Mutating an antibody Fv against a CHHC domain protein from Diploscapter pachys

The binder covers a helical face rich in arginine and lysine, together with neighbouring loops that mix hydrophobic residues with histidines. This surface belongs to a CHHC U11-48K-type domain-containing protein from Diploscapter pachys. Every structure and outcome described here is computed, and none rests on a binding measurement.

Target sequence: MDKRGPSNVKRVAKKPLKCPCPYKCGKEMPPLQFLTHLTHCRRNYVRKNPHDIVKCPYNSTHCITTVEFELHARMCAPSAERSITTT

Starting Fv: VH: DVQLVESGGGLVQPGGSRKLSCAASGFTFSNYDMHWVRQAPEMGLEWVAYISYDGDDKYYGDTVKGRFTISRDNPKNTLFLQMTSLRSEDTAMYYCAREPLDEYTITLAMDYWGQGTSVTVSS VL: NIMLTQSPSSLAVSAGERVTMSCKSTQSLLNKNTGDNWLAWYQQKPGQSPKLLIYWASDRHSGVPDRFTGSGSGTDFTLTINSVQPEDLAVYYCHQYLELDTFGGGTKLEIK

Co-folded model of the target and the binder:
Amino acid sequence: MDKRGPSNVKRVAKKPLKCPCPYKCGKEMPPLQFLTHLTHCRRNYVRKNPHDIVKCPYNSTHCITTVEFELHARMCAPSAERSITTT
Amino acid sequence: DVQLVESGGGLVQPGGSRKLSCAASGFTFSNYDMHWVRQAPEMGLEWVAYISYDGDDKYYGDTVKGRFTISRDNPKNTLFLQMTSLRSEDTAMYYCAREPLDEYTITLAMDYWGQGTSVTVSS
Amino acid sequence: NIMLTQSPSSLAVSAGERVTMSCKSTQSLLNKNTGDNWLAWYQQKPGQSPKLLIYWASDRHSGVPDRFTGSGSGTDFTLTINSVQPEDLAVYYCHQYLELDTFGGGTKLEIK
């Protein structure tokens, strides 16, 4: 079926990447603001779910939640473990 | 330097209303969760209210729920406590207090407190 | 509805002595996943606002002298001051932050 004119032929503006919040707060953030946003959502979640705190397996000074565990683990994992998991 | 300065206290009659302010400086106010805590004369501390950094979440102590409203104006670096239906037992020094912003320690304690503003409810 | 009871309500000691004070909670403040407890201690000197001393039951806030030690778990917590100094004259409050916020009634420390 023929396309009526180029719907996407306009130069694609370089969109900043947005990171969806794992806490499903409905907000998306540019990468530079994501860690600060994540900190706020984590604290709000913990206030409502105080028993859902766990420690990071790679850094025991990090308290996180089960909601963000996978995301946090990817950021804290040693590079060798990250390489293994990408296969 | 972190500073929190409360104002708006004074003498008020029972059943009256009063709005307290807390002016913040020395930190990015809009990133920090905030509290009001009060202390009646010669008494201990009583938690009054909490507001999230963006104002979307608020919680109140049982003794003030339904009568007090916490709010914030982030562009003006100001925290508020609107008090209504005031009673003699609301007579206290009112402090605003800040939670620290730690990425992964989740410290929900209050690391900086203002000097307080005094509210006296008396006829 | 978590309540905190502090004891004693007041005490007086000489400078250099060791002081302990108690905070008891009606419900456990222990996070079994982390081993941390949802409890803080504050110091309020005469005429001043409170200052944070201890959070997570045992972690000293920045700038707090190491003579202040928090301990305990579950429902029973202790603040210890090793070798009390004259400037430690204050009321000490515990604070739970597991379920909203509650303060204890305070322990007044006087220096002889």

Numbering runs sequentially along each chain. Binder residues are labelled heavy or light, and all others belong to the target. At the start, the heavy chain meets the helix around R43 and R47, while the light chain covers the loop from P50 to K55.

Round 1 makes heavy I106L in CDR-H3, where the isoleucine rests against target R42, V46, I53 and C63. The mutant comes out ahead in the prediction and becomes the current lead. Leucine keeps those neighbours and adds R43. Elsewhere, heavy D102 forms a salt bridge with R43, heavy L108 meets R47, and light N31 hydrogen-bonds to the P50 backbone. Branching farther from the backbone probably fits this largely hydrophobic patch better.

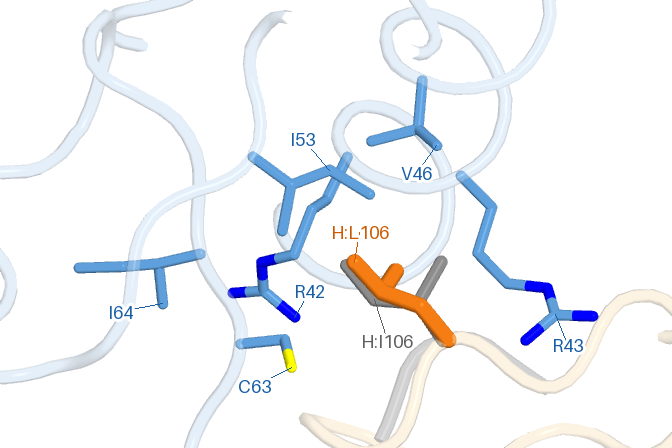
Heavy I106L among target R42, R43, V46, I53 and C63, with the old side chain gray, the new one orange and target residues blue. The close-ups each come from a single predicted structure, whose polar contacts are dashed; a bond that most other predictions lack is treated as absent in the text.

Round 2 combines heavy Y53D, D57I, Y104F and L108M. The original residues respectively touch target H40, pair with K48, lie among R42, H62, I64 and H72, and lean on R47. In the prediction, this design comes out far behind the current lead. Heavy D53 gains a hydrogen bond to H40 and heavy M108 spreads onto R43 and V46, but the K48 salt bridge disappears and heavy F104 loses R42 and I64. Those losses may outweigh the gains, though no mutation is isolated.

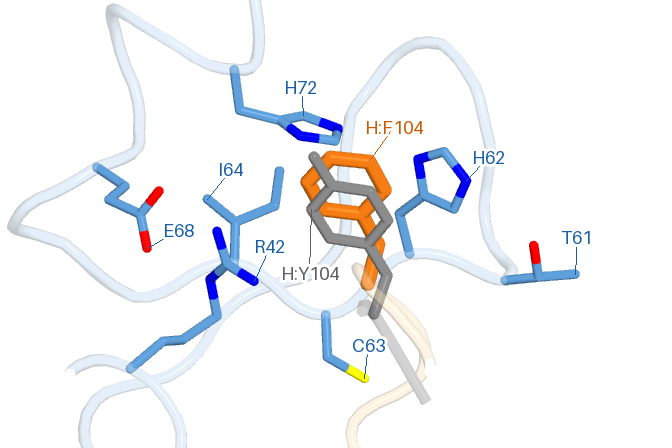
Heavy Y104F with target R42, H62, C63, I64 and H72.

Round 3 tries heavy L101F, replacing a CDR-H3 leucine that only grazes target T39, H40 and R43. The prediction puts it level with the current lead, which stays. The ring settles against T36, T39 and H40, while heavy D102 loses its salt bridge to R43. The extra packing may simply offset that loss.

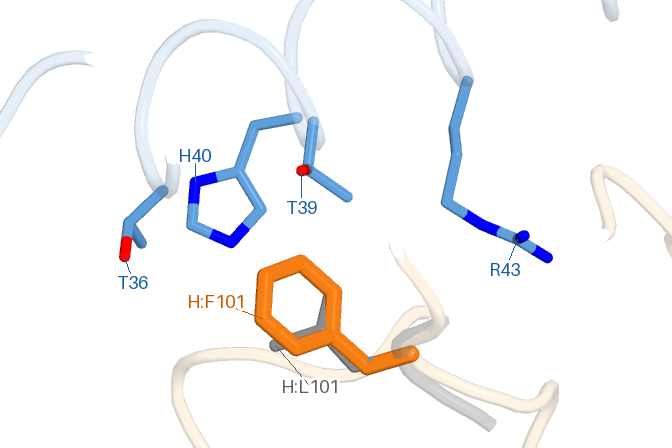
Heavy L101F beside target T36, T39, H40 and R43.

Round 4 makes heavy L108P, at the CDR-H3 leucine lying against target R47. It comes out far behind in the prediction. Proline holds no lasting contact with the target, and the heavy T107 backbone bond to R43 goes, as do the bonds heavy D102 and light N31 gained in round 1. Proline restricts the backbone and lacks an amide hydrogen, so it probably distorts the loop.

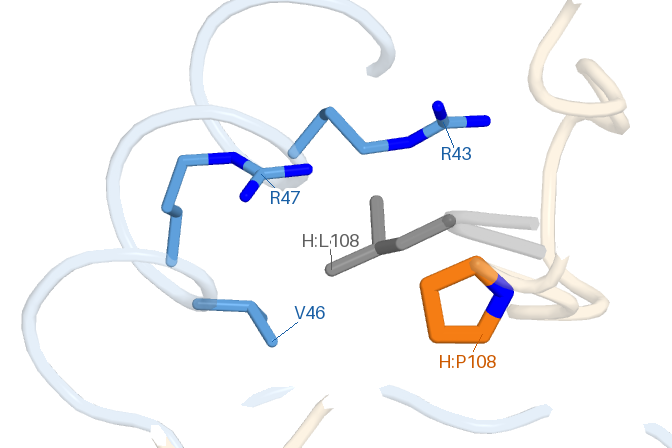
Heavy L108P near target R43, V46 and R47.

Round 5 brings heavy Y53G, D57G and E99L together with light D36S. Heavy Y53 touches target H40, heavy D57 pairs with K48, heavy E99 bridges R43 and R47, and light D36 brushes K55 and C63. The prediction leaves the combination far behind. The new residues make little or no contact, and heavy D33 and Y50 lose their bonds to R47, with heavy D33 switching to R43. Removing so much negative charge opposite a basic surface is a likely cause, although the glycines could also loosen CDR-H2.

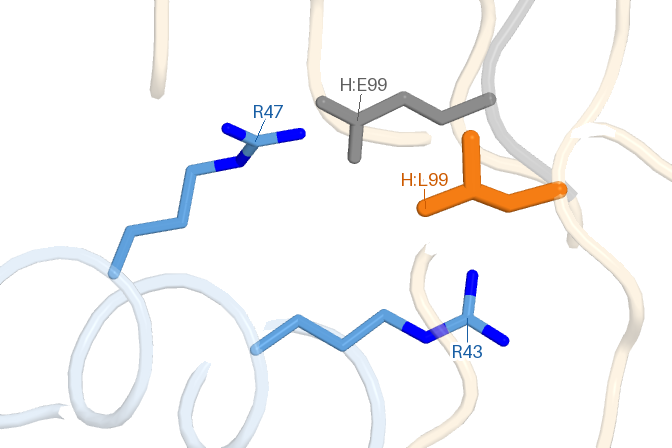
Heavy E99L with target R43 and R47.

Round 6 tests heavy P100D, where the CDR-H3 proline hydrogen-bonds to target R43 through its backbone. This mutant comes out far behind the current lead in the prediction. That bond survives, but heavy D102 loses R43, and heavy E103 and Y104 lose R42. The proline probably holds the loop in shape, a job that an added negative charge cannot do.

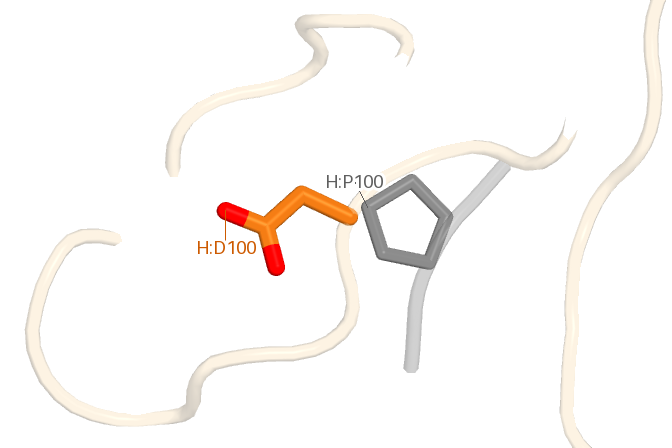
Heavy P100D, with no target residue close enough to be drawn.

Round 7 makes light D36H in CDR-L1, at an aspartate that in the current lead only skims target K55 and C63. Predicted binding is about unchanged, and the mutation is not kept. Histidine makes the same faint contact, suggesting that this position contributes little.

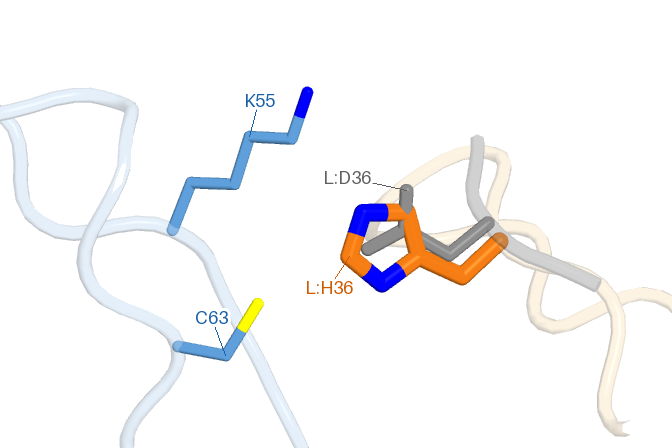
Light D36H near target K55 and C63.

Round 8 joins heavy L101F to light N31V, T34I and L98E. Heavy L101 grazes the target helix, light N31 bonds to the P50 backbone, light T34 lies along I53, V54 and K55, and light L98 touches P50 and H51. The design comes out ahead in the prediction, and all four mutations pass into the current lead.

Heavy F101 again covers T36, T39 and H40. Light V31 meets I53, light I34 keeps the threonine's neighbours, and light E98 hydrogen-bonds to H51 while still touching P50. New hydrogen bonds also link the light L30 backbone to H51, light W38 to the P50 backbone, and heavy N31 to H40, though heavy D102 loses its salt bridge. Since heavy L101F alone was level, a better light-chain fit probably contributes, but no single mutation can take the credit.

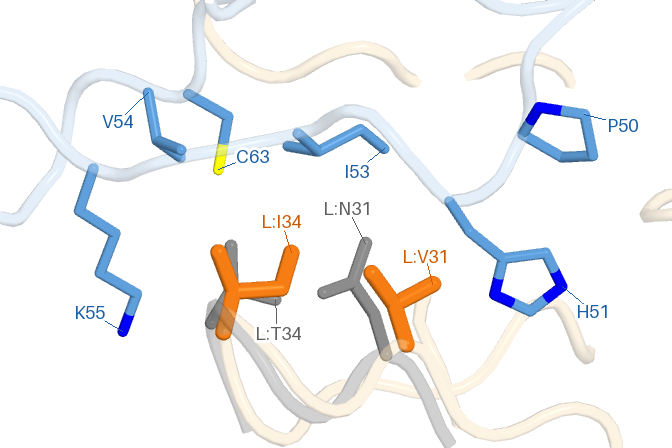
Light T34I and N31V along target P50, H51, I53, V54 and K55.

Round 9 tries heavy T107N, at a CDR-H3 residue whose backbone bonds to target R43. It finishes even with the current lead in the prediction and is set aside. The bond persists, as expected when the side chain is not the part making it.

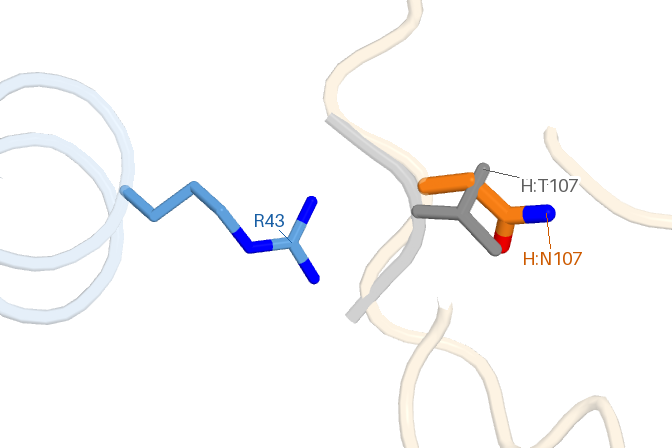
Heavy T107N beside target R43.

Round 10 combines heavy F101L, E103A and L106V with light E98D. Heavy F101 covers target T36, T39 and H40, the heavy E103 backbone bonds to R42, heavy L106 fills the patch around V46, and light E98 reaches P50 and H51. The result comes out far behind in the prediction. The modelled complex is too uncertain for its contacts to be read. Every replacement is smaller, so lost packing and reach are plausible but unconfirmed explanations.

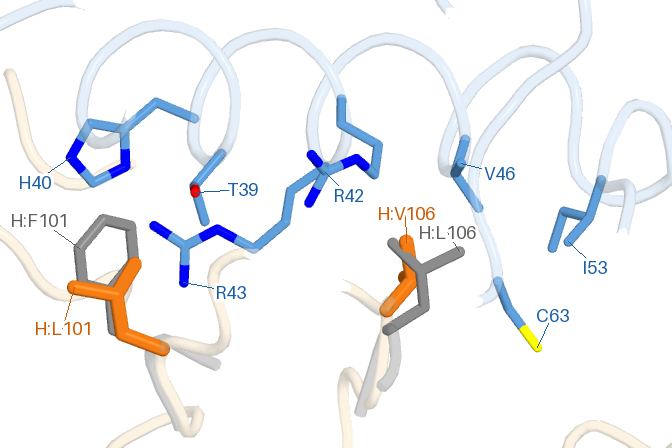
Heavy L106V and F101L with target T39, H40, R42, R43, V46, I53 and C63.

Round 11 makes heavy N31D and Y53H with light V31S and I34T. Both heavy residues contact target H40, light V31 touches I53, and light I34 spans I53 to K55. The prediction shows no real change, so the current lead stands. Each replacement keeps its partners. Light D36 gains a salt bridge to K55, while the light L30 and W38 hydrogen bonds from round 8 vanish. Hydrophobic side chains at light 31 and 34 therefore seem dispensable, at least in this combination.

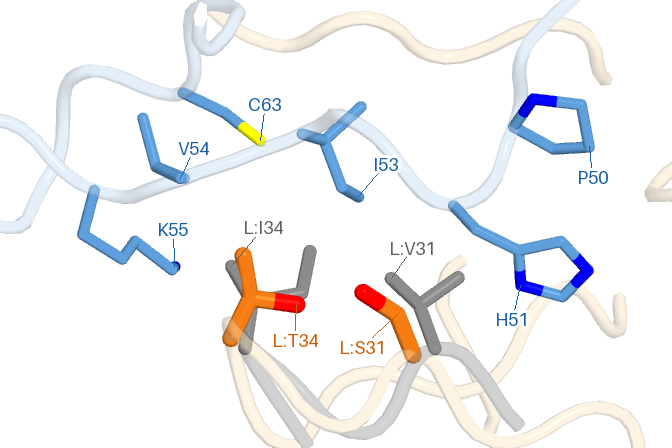
Light I34T and V31S along target P50, H51, I53, V54 and K55.

Round 12 introduces heavy E103P, where the glutamate's backbone bonds to target R42. It comes out neither ahead nor behind in the prediction and is not adopted. Proline preserves the bond, and both it and heavy Y104 now touch L35. This part of CDR-H3 apparently accepts a rigid backbone and does not need the charge.

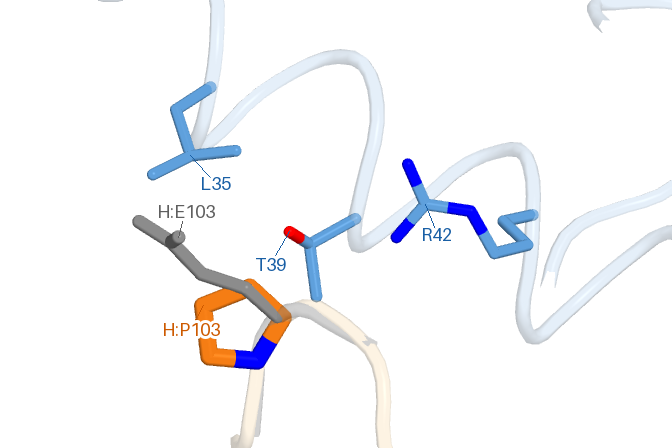
Heavy E103P with target L35, T39 and R42.

Round 13 tests heavy Y53H alone, at the CDR-H2 tyrosine resting on target H40. The prediction rates it on a par with the current lead, which remains. Histidine keeps the contact, so a smaller ring seems sufficient.

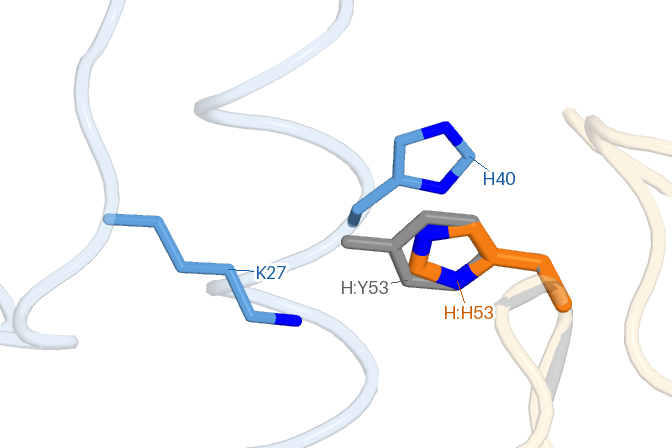
Heavy Y53H near target K27 and H40.

Round 14 combines heavy Y53Q, P100F, D102S and L108F. In that order, the old residues touch target H40, bond to R43 through the backbone, brush T39 and R43, and lean on R47. This set comes out behind in the prediction. Heavy F108 extends to R43 and V46, but heavy F101 shifts from T36 toward R43 and heavy N31 loses its hydrogen bond to H40. Losing the proline may again unsettle CDR-H3, though the other mutations could share the blame.

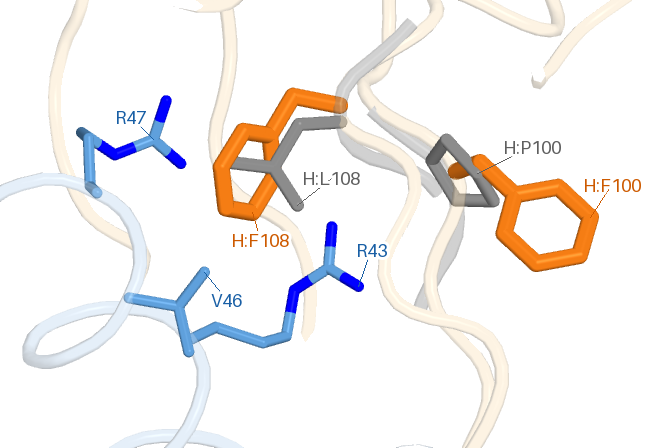
Heavy L108F and P100F with target R43, V46 and R47.

Round 15 makes heavy N31D in CDR-H1, where the asparagine touches and hydrogen-bonds to target H40. Mutant and current lead come out level in the prediction, and the mutation is dropped. Aspartate only skims T36 and H40, while light D36 picks up a salt bridge to K55. The lost hydrogen bond appears to be minor or compensated.

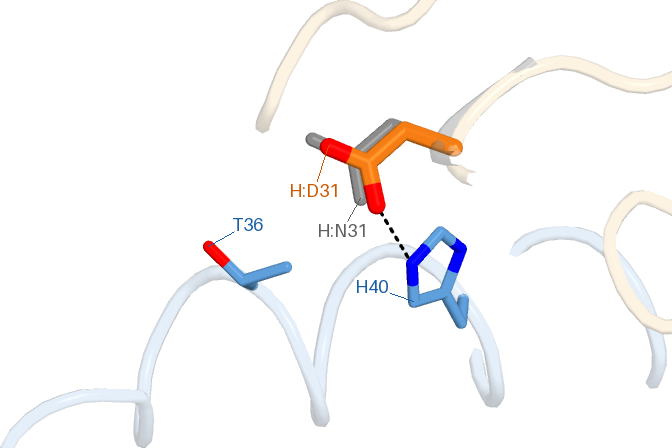
Heavy N31D beside target T36 and H40.

The best design overall is the one from round 8, carrying heavy L101F and I106L with light N31V, T34I and L98E. It comes out far ahead of the start in the prediction, with moderate confidence in the modelled interface.

Final Fv: VH: DVQLVESGGGLVQPGGSRKLSCAASGFTFSNYDMHWVRQAPEMGLEWVAYISYDGDDKYYGDTVKGRFTISRDNPKNTLFLQMTSLRSEDTAMYYCAREPFDEYTLTLAMDYWGQGTSVTVSS VL: NIMLTQSPSSLAVSAGERVTMSCKSTQSLLVKNIGDNWLAWYQQKPGQSPKLLIYWASDRHSGVPDRFTGSGSGTDFTLTINSVQPEDLAVYYCHQYEELDTFGGGTKLEIK

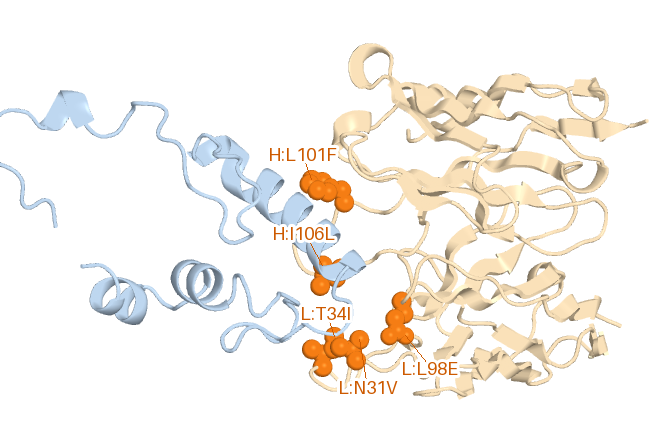
The whole final complex, with the target pale blue, the binder pale orange and side chains that differ from the start as orange spheres.

Against this target, the predictions favor acidic side chains facing the basic residues: heavy E99 at R43 and R47, heavy D33 at R47, heavy D54 at K27 and heavy D57 at K48. They favor leucine over isoleucine at heavy 106, against V46, I53 and C63, which is the only gain traced to a single mutation. Beside it, the best design keeps heavy Y104 among R42, H62, I64 and H72. Light W38 covers V46, P50 and I53, and light E98 offers H51 a hydrogen-bond partner, though none of these three is tested alone.

The predictions also favor preserving the shape of CDR-H3, whose backbone bonds to R42 and R43. That means keeping proline at heavy 100 and avoiding it at heavy 108, where leucine serves. They argue against stripping acidic residues or shrinking several contact side chains at once, and added contacts alone do not ensure a gain. Heavy 31, 53, 101, 103 and 107 and light 36 each tolerate a substitution, making them the places with the most room for variation.